# A nanobody on the strands and helices of a Nostoc chemotaxis protein

The surface covered by this nanobody combined two short strands, the loop between them and the sides of neighbouring helices. It belonged to a methyl-accepting chemotaxis protein from Nostoc, possibly a single domain of it. Nothing here was made or assayed; all structures and binding effects were computed.

Target sequence: MIEARKRPSKPFGRQAITQHLQSAMMRRSANSAIFLSYSREGLAQEIGDWAEGVSESGYWIATTHPFLIIAIRFLVIQQKLNKLRAFESELDVTAVEQQIQQIRTALGRIRTIELLQKCFMV

Starting nanobody: QVQLVESGGGLVQVGGSLRLSCVVSGSIDGILYIGWYRQAPGKRREMVADIYGLTNIRYAGSVKGRFTISRDNAKKTSYLQMNNVKPEDTGVYYCRLINLNSYWGQGTQVTVSS

Structure prediction before any mutation:
């Protein structure tokens, strides 16, 4: 189950996001969370537009609205990976790890393209 | 970098008790999964006990009622309390952490003697 925050506020850093989402996941009995800012200014420089983390309650993503659908899919795959690792299926774990790494690589490429496009604008 | 260091292994008499510790060091946000596994000579590594999230604890049938897993999140440490140990509990005990990646410790030897 996924919990999302949509209200922008002060820039949030990694420690604040982790503590906030841990509390929210505990209250909701959730095992995944998204900290969603609709602007980049709501997230600290160390977060940027995408960060991944873990708390005692589950996995979390901090991101902005354009990446929300990707974040949801990433968390679903990450939950599957966690369950497979706990039950020691080596072949299934490798395949799912490759899916996670492909998503991370694609996000890196999208980020690079956006930076290059900004560099060539007048 | 994340490292797991087990300690507290050694020689223990049948029926005795031993407490294993696993200290997690390095840069991590938190601990979602921590588990204890063991490998007896000539056997595959098997799960002994684990904790998933805050409240989901599992035990292998062979240790249920005798072993207790716990964690101290402030110290980033997991404990395995081994009570009423039996000869079949002999082996190398490993801790395992799963967060964004999977990590294993180097293991600590437990030897149960009569």
């Amino acid at each position: 189950m996924i919990e999302a925050r949509k209200r922008p506020s002060k820039p949030f850093g990694r420690q604040a996001i982790t503590q906030h989402l841990q509390s929210a996941m505990m209250r909701r009995s959730a095992n995944s969370a998204i900290f969603l800012s609709y602007s980049r200014e709501g997230l600290a420089q160390e977060i940027g537009d995408w960060a991944e983390g873990v708390s005692e309650s589950g996995y979390w993503i901090a991101t902005t609205h354009p990446f929300l659908i990707i974040a949801i899919r990433f968390l679903v795959i990450q939950q599957k990976l966690n369950k497979l690792r706990a039950f020691e299926s080596e072949l299934d774990v490798t395949a799912v790890e490759q899916q996670i790494q492909q998503i991370r690589t694609a996000l890196g490429r999208i980020r690079t393209i956006e930076l290059l496009q900004k560099c060539f604008m007048v | 970098q994340v490292q797991l260091v087990e300690s507290g292994g050694g020689l223990v008499q049948v029926g005795g008790s031993l407490r294993l510790s696993c200290v997690v060091s390095g840069s991590i946000d938190g601990i979602l999964y921590i588990g204890w596994y063991r490998q007896a000579p000539g056997k595959r590594r098997e799960m002994v006990a684990d904790i998933y999230g805050l409240t989901n604890i599992r035990y292998a049938g062979s240790v249920k009622g005798r072993f207790t897993i716990s964690r101290d999140n402030a110290k980033k440490t997991s404990y395995l309390q081994m009570n009423n140990v039996k000869p079949e509990d002999t082996g190398v005990y490993y801790c395992r952490l799963i967060n964004l990646n999977s990590y294993w410790g180097q293991g600590t030897q437990v030897t149960v003697s009569s």

Residues are numbered sequentially along each chain, not by an antibody scheme. The binder has three recognition loops, CDR1, CDR2 and CDR3. At the start, CDR1 reached target R14, G58 and Y59, while CDR2 met target M26, E56, N82 and F87. CDR3 bridged the strands and the helix carrying target R85, and framework Y37 hydrogen-bonded to target E88. Each mutant was built from, and compared with, the baseline, meaning the best design so far.

## CDR1 and its neighbouring loops

The first mutant combined Y to I at position 33 in CDR1 with N to S at position 101 in CDR3, and it ranked worse. Binder Y33 had only grazed target A86, as had N101 with target R85. The mutant could not be placed on the target with confidence, and such light contacts did not explain why.

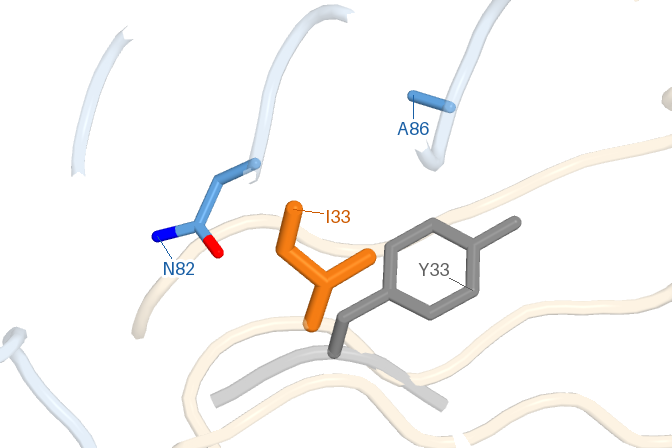
Y to I at position 33 near target N82 and A86, with the old side chain gray, the new one orange and target residues blue. In every panel, a dashed line is a polar contact in that particular model; the text goes by what most predictions agree on, which may be fewer bonds.

Pairing I to W at position 31 in CDR1 with I to L at position 98 in CDR3 gave a poorer predicted binder. Binder I31 had brushed target S55 and E56, and I98 had rested on target R85. No reliable binding geometry emerged. Either the bulk of tryptophan or the shifted branch point of leucine could have been responsible.

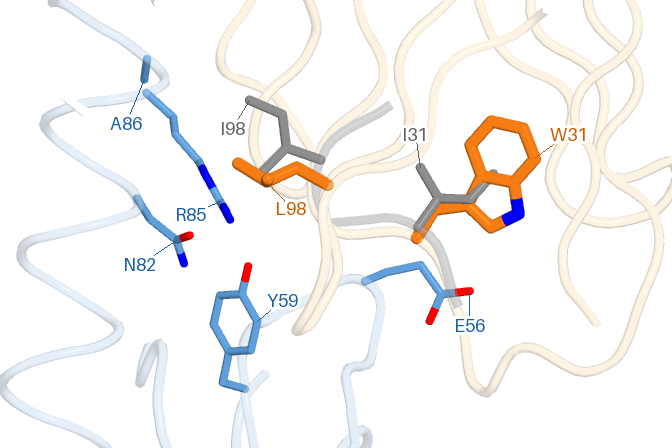
I to W at position 31 and I to L at position 98, with target E56, Y59, N82, R85 and A86.

On its own, L to W at position 32 was predicted to be deleterious. This CDR1 leucine had lain against target G58 and Y59, whereas the mutant's placement was uncertain. Glycine leaves the strand's backbone exposed for close packing, and a rigid double ring was probably too large for that fit.

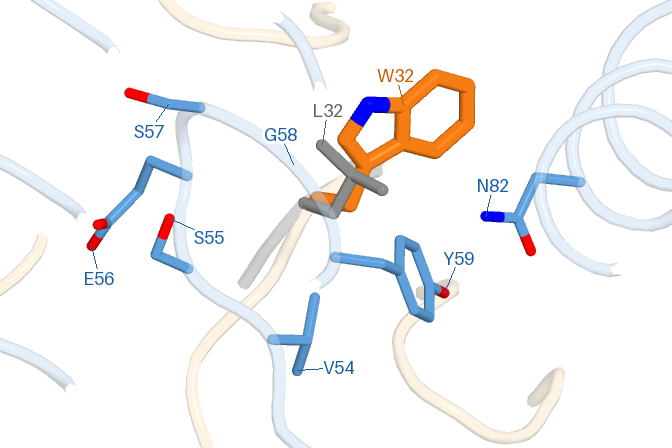
L to W at position 32 beside target V54 through Y59 and N82.

In CDR2, Y to R at position 52 ranked worse. The tyrosine had packed against target N82, and with arginine there was no convincing complex. A flexible, charged chain may have been a poor substitute for a flat ring against this neutral helix residue.

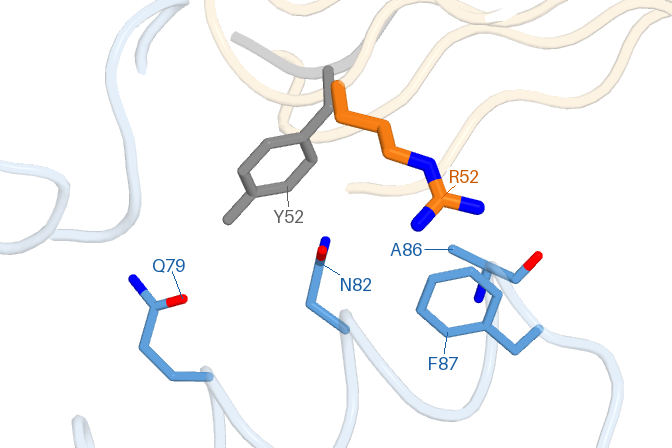
Y to R at position 52, overlaid on the baseline pose, with target Q79, N82, A86 and F87.

The mutant with D to Q at position 29 was a poorer predicted binder. This CDR1 aspartate had packed on target R14 and formed a salt bridge with it. Glutamine can hydrogen-bond but carries no charge, so losing the ion pair plausibly explained why the model no longer settled on a pose.

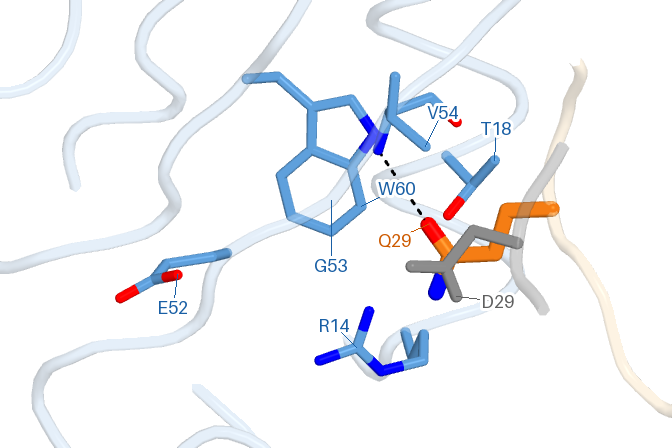
D to Q at position 29 among target R14, T18, E52, G53, V54 and W60.

Together, D to W at position 29 and G to Y at position 30 were predicted to be deleterious. They removed the charge facing target R14 and put a ring where a glycine had skimmed target V54 and E56. The binding mode became unclear, perhaps through lost charge, crowding or both. The starting design remained the baseline.

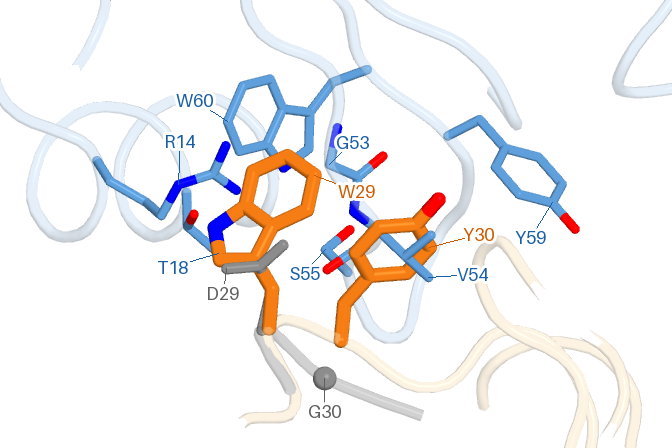
D to W at position 29 and G to Y at position 30, overlaid on the baseline pose, with target R14, T18, V54 and S55 among the residues drawn.

## CDR3 against the R85 helix

S to D at position 102 was predicted to be beneficial, and the mutant became the baseline. Both serine and aspartate packed on target R85, and binder I98 gained a contact with target A86. A negative side chain beside an arginine may have improved the local electrostatics, although no salt bridge appeared between them.

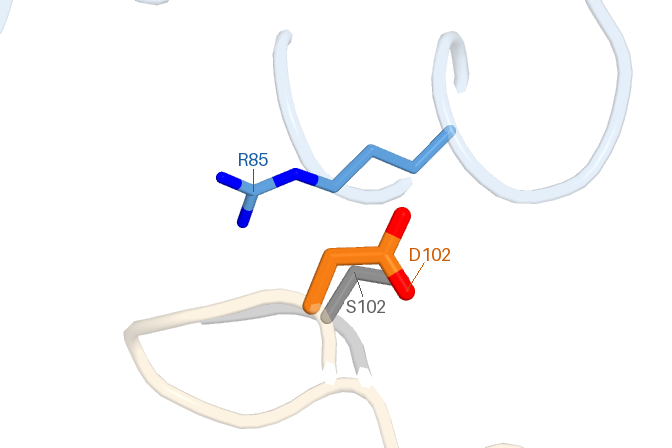
S to D at position 102 next to target R85.

With R to I at position 96, the design ranked far worse. This CDR3 arginine had hydrogen-bonded to the backbone of target R85. Isoleucine is shorter and has no side-chain donor, and the mutant lacked a trustworthy pose. The bond had probably helped hold the loop against the helix.

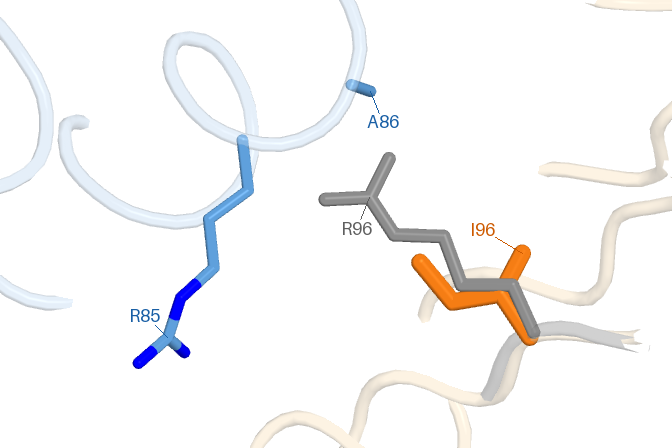
R to I at position 96, overlaid on the baseline pose, with target R85 and A86.

## The strand leading into the E56 loop

G to A at position 30, made with N to S at position 101, produced a better predicted binder, and both were carried forward. Binder G30 had by then formed a backbone hydrogen bond with target V54; alanine instead packed on target V54 and S55. Position 101 still only grazed target R85. Framework N73 gained a hydrogen bond to target E56, while binder D29 lost its packing on target R14 but kept the salt bridge.

The added methyl group offered a plausible explanation, though neither mutation was tested alone. Since serine 101 was tolerated here, isoleucine 33 became the likelier culprit in the first mutant.

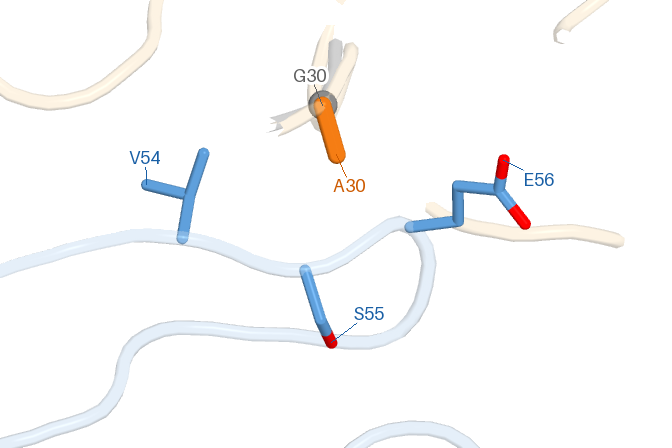
G to A at position 30 against target V54, S55 and E56.

L to T at position 54 was predicted to be neutral and was not kept. Threonine packed on target M26 and E56 just as leucine had, suggesting that this CDR2 site did not need a fully hydrophobic side chain.

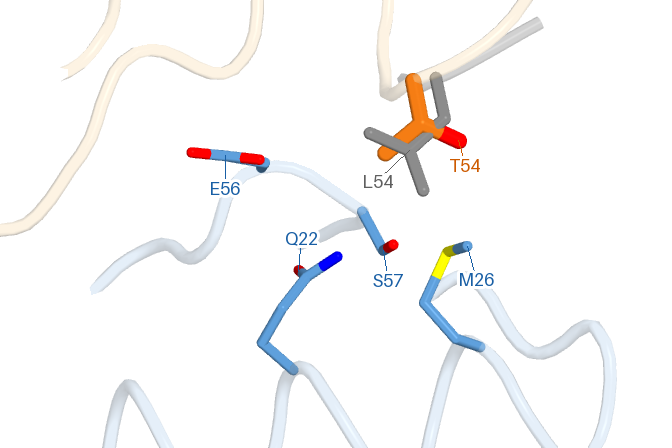
L to T at position 54 with target Q22, M26, E56 and S57.

## CDR1 and CDR3 across the interface

A mutant carrying D to G at position 29 and I to L at position 98 ranked far worse. Binder D29 had paired with target R14 and touched target T18, while I98 had packed on target R85. No dependable complex was found. The missing charge fitted the earlier results at position 29, but leucine 98 had now appeared in two poorer mutants and could also have contributed.

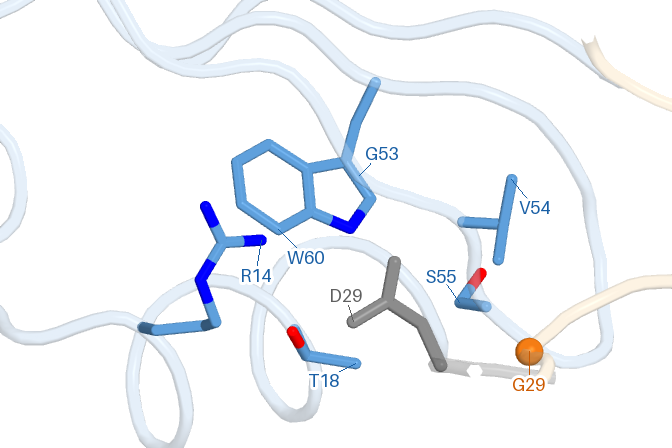
D to G at position 29 with target R14, T18, G53, V54, S55 and W60.

Y to S at position 33 plus D to V at position 102 was predicted to be strongly deleterious. The tyrosine had made slight contact with target A86, and the aspartate had leaned on target R85. The mutant's position on the target was unresolved. Removing a ring and replacing an acid beside arginine with a nonpolar group were both possible causes.

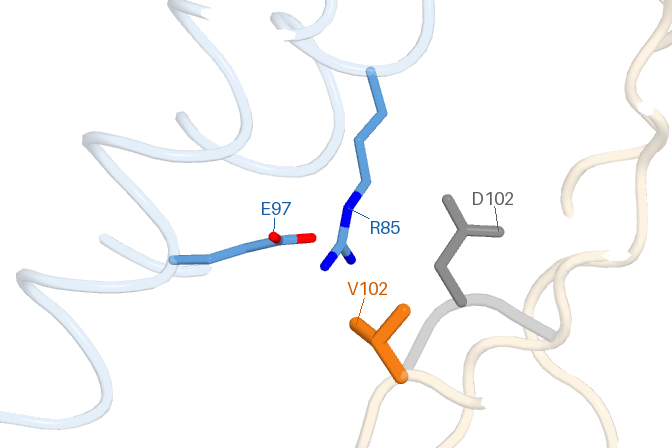
D to V at position 102 with target R85 and E97.

A much poorer predicted binder came from A to G at position 30 with L to Q at position 100. Binder A30 had packed on target V54 and S55. Binder L100 had lain against target E52, G53 and Y59, with its backbone hydrogen-bonded to target R85. The mutant had no well-defined pose. Earlier baselines had docked with glycine 30, so suspicion fell more on placing a polar amide in the leucine's packing site.

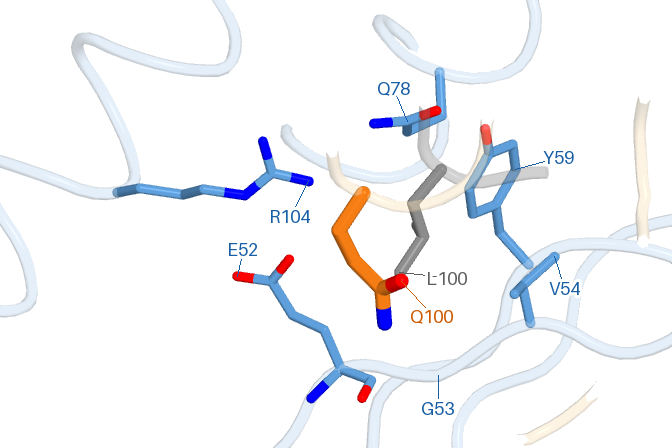
L to Q at position 100 among target E52, G53, V54, Y59, Q78 and R104.

## The rim from the S57 loop to the helices

G to Q at position 53 ranked better and entered the baseline. The CDR2 glycine had scarcely reached target E56, whereas glutamine packed on target S57 and hydrogen-bonded to its backbone. Loops often leave backbone groups free for a long polar side chain to reach. This gain apparently outweighed two losses: binder L54 left target M26, and binder N73 gave up its bond to target E56.

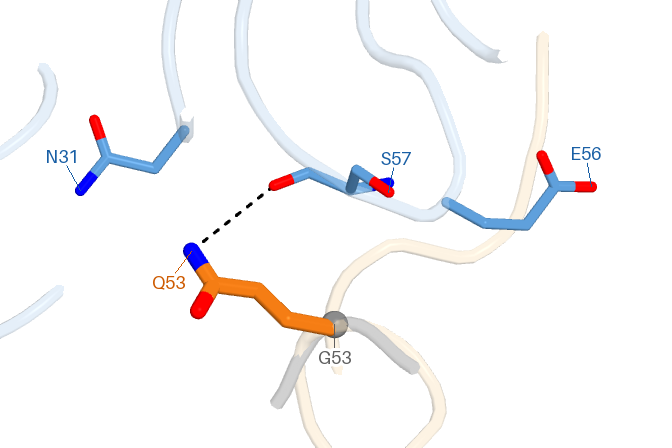
G to Q at position 53 with target N31, E56 and S57.

The predicted effect of L to F at position 54 was neutral, so leucine stayed. Both residues packed on target E56, which also gained a salt bridge from framework R71 and a hydrogen bond from N73. These additions brought no clear advantage, a reminder that more contacts need not mean a better design.

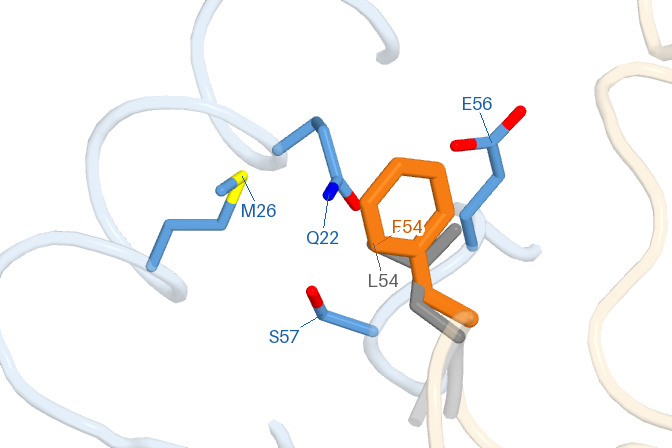
L to F at position 54 with target Q22, M26, E56 and S57.

Y to H at position 33 was predicted to be beneficial and was adopted. The tyrosine had by then come to pack on target A86, and histidine did the same, so the contacts did not explain the gain. A smaller polar ring may have fitted better while keeping a flat face, which isoleucine and serine lacked.

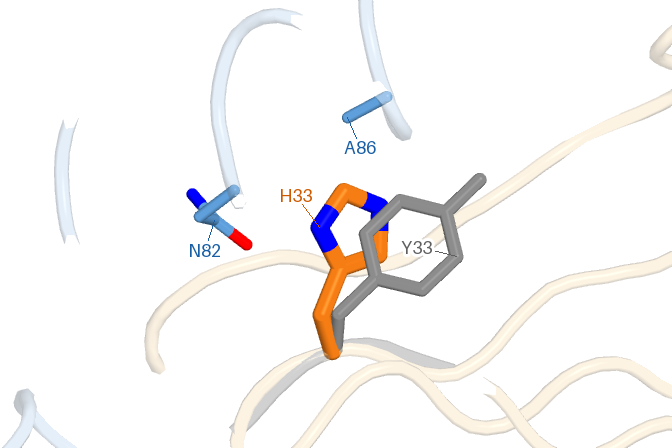
Y to H at position 33 near target N82 and A86.

Combining D to Y at position 29 with N to L at position 99 gave a far poorer predicted binder. Binder D29 had held its salt bridge to target R14 and packed on target V54. Binder N99 in CDR3 had also packed on V54, with a backbone hydrogen bond to target Y59. The mutant could not be docked convincingly. Lost charge was again a likely factor, though a changed CDR3 conformation could not be excluded.

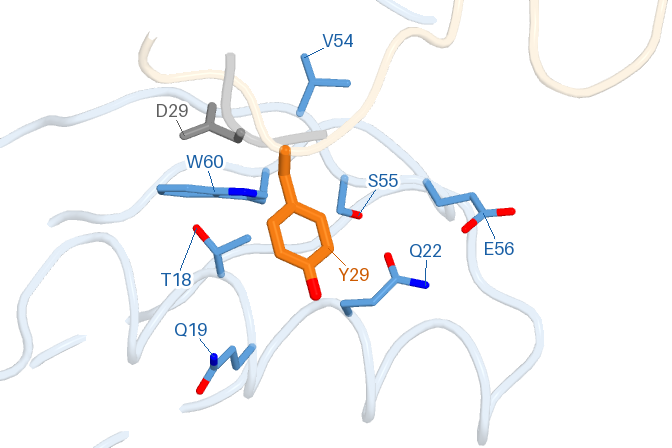
D to Y at position 29 with target T18, Q19, Q22, V54, S55, E56 and W60.

## What this surface wants from a binder

The best design was the histidine 33 mutant, which ranked far better than the start and had a confidently predicted interface. Its mutations were G to A at position 30, Y to H at position 33, G to Q at position 53, N to S at position 101 and S to D at position 102.

Final nanobody: QVQLVESGGGLVQVGGSLRLSCVVSGSIDAILHIGWYRQAPGKRREMVADIYQLTNIRYAGSVKGRFTISRDNAKKTSYLQMNNVKPEDTGVYYCRLINLSDYWGQGTQVTVSS

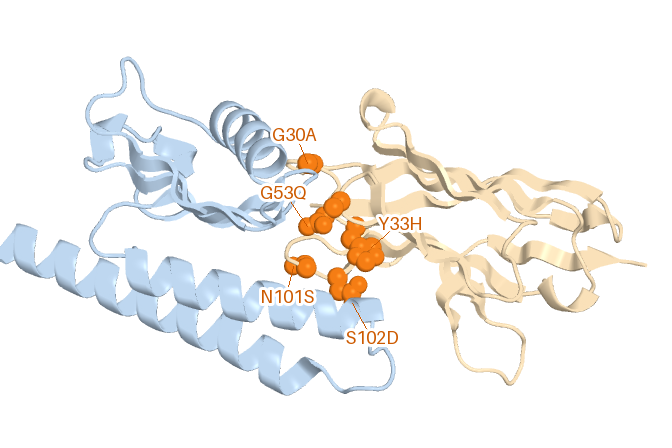
The final complex, with the target pale blue, the binder pale orange and side chains that differ from the start as orange spheres.

Along the target's strands, the predictions favored compact packing: binder A30 on target V54 and S55, L32 on G58 and Y59, and L100 on E52, G53 and Y59. Binder N99 added a backbone bond to Y59. Position 53 benefited from a polar side chain reaching the backbone of target S57, while position 54 accepted leucine, threonine or phenylalanine about equally.

On the helices, they favored an acid at binder position 29 for target R14. Around target R85 and A86, the preferred set was R96 for its hydrogen bond, I98 and H33 for packing, and D102 for a nearby negative charge. Binder R58 on target A86 and F87, and framework R44 paired with target E90, completed the interface but were never varied.

The predictions argued most directly against removing the charge at position 29, or introducing tryptophan at 32, arginine at 52 or isoleucine at 96. Bulky rings at 30 and 31, isoleucine or serine at 33, leucine at 98 or 99, glutamine at 100 and valine at 102 also warranted caution, though each was seen only alongside another mutation.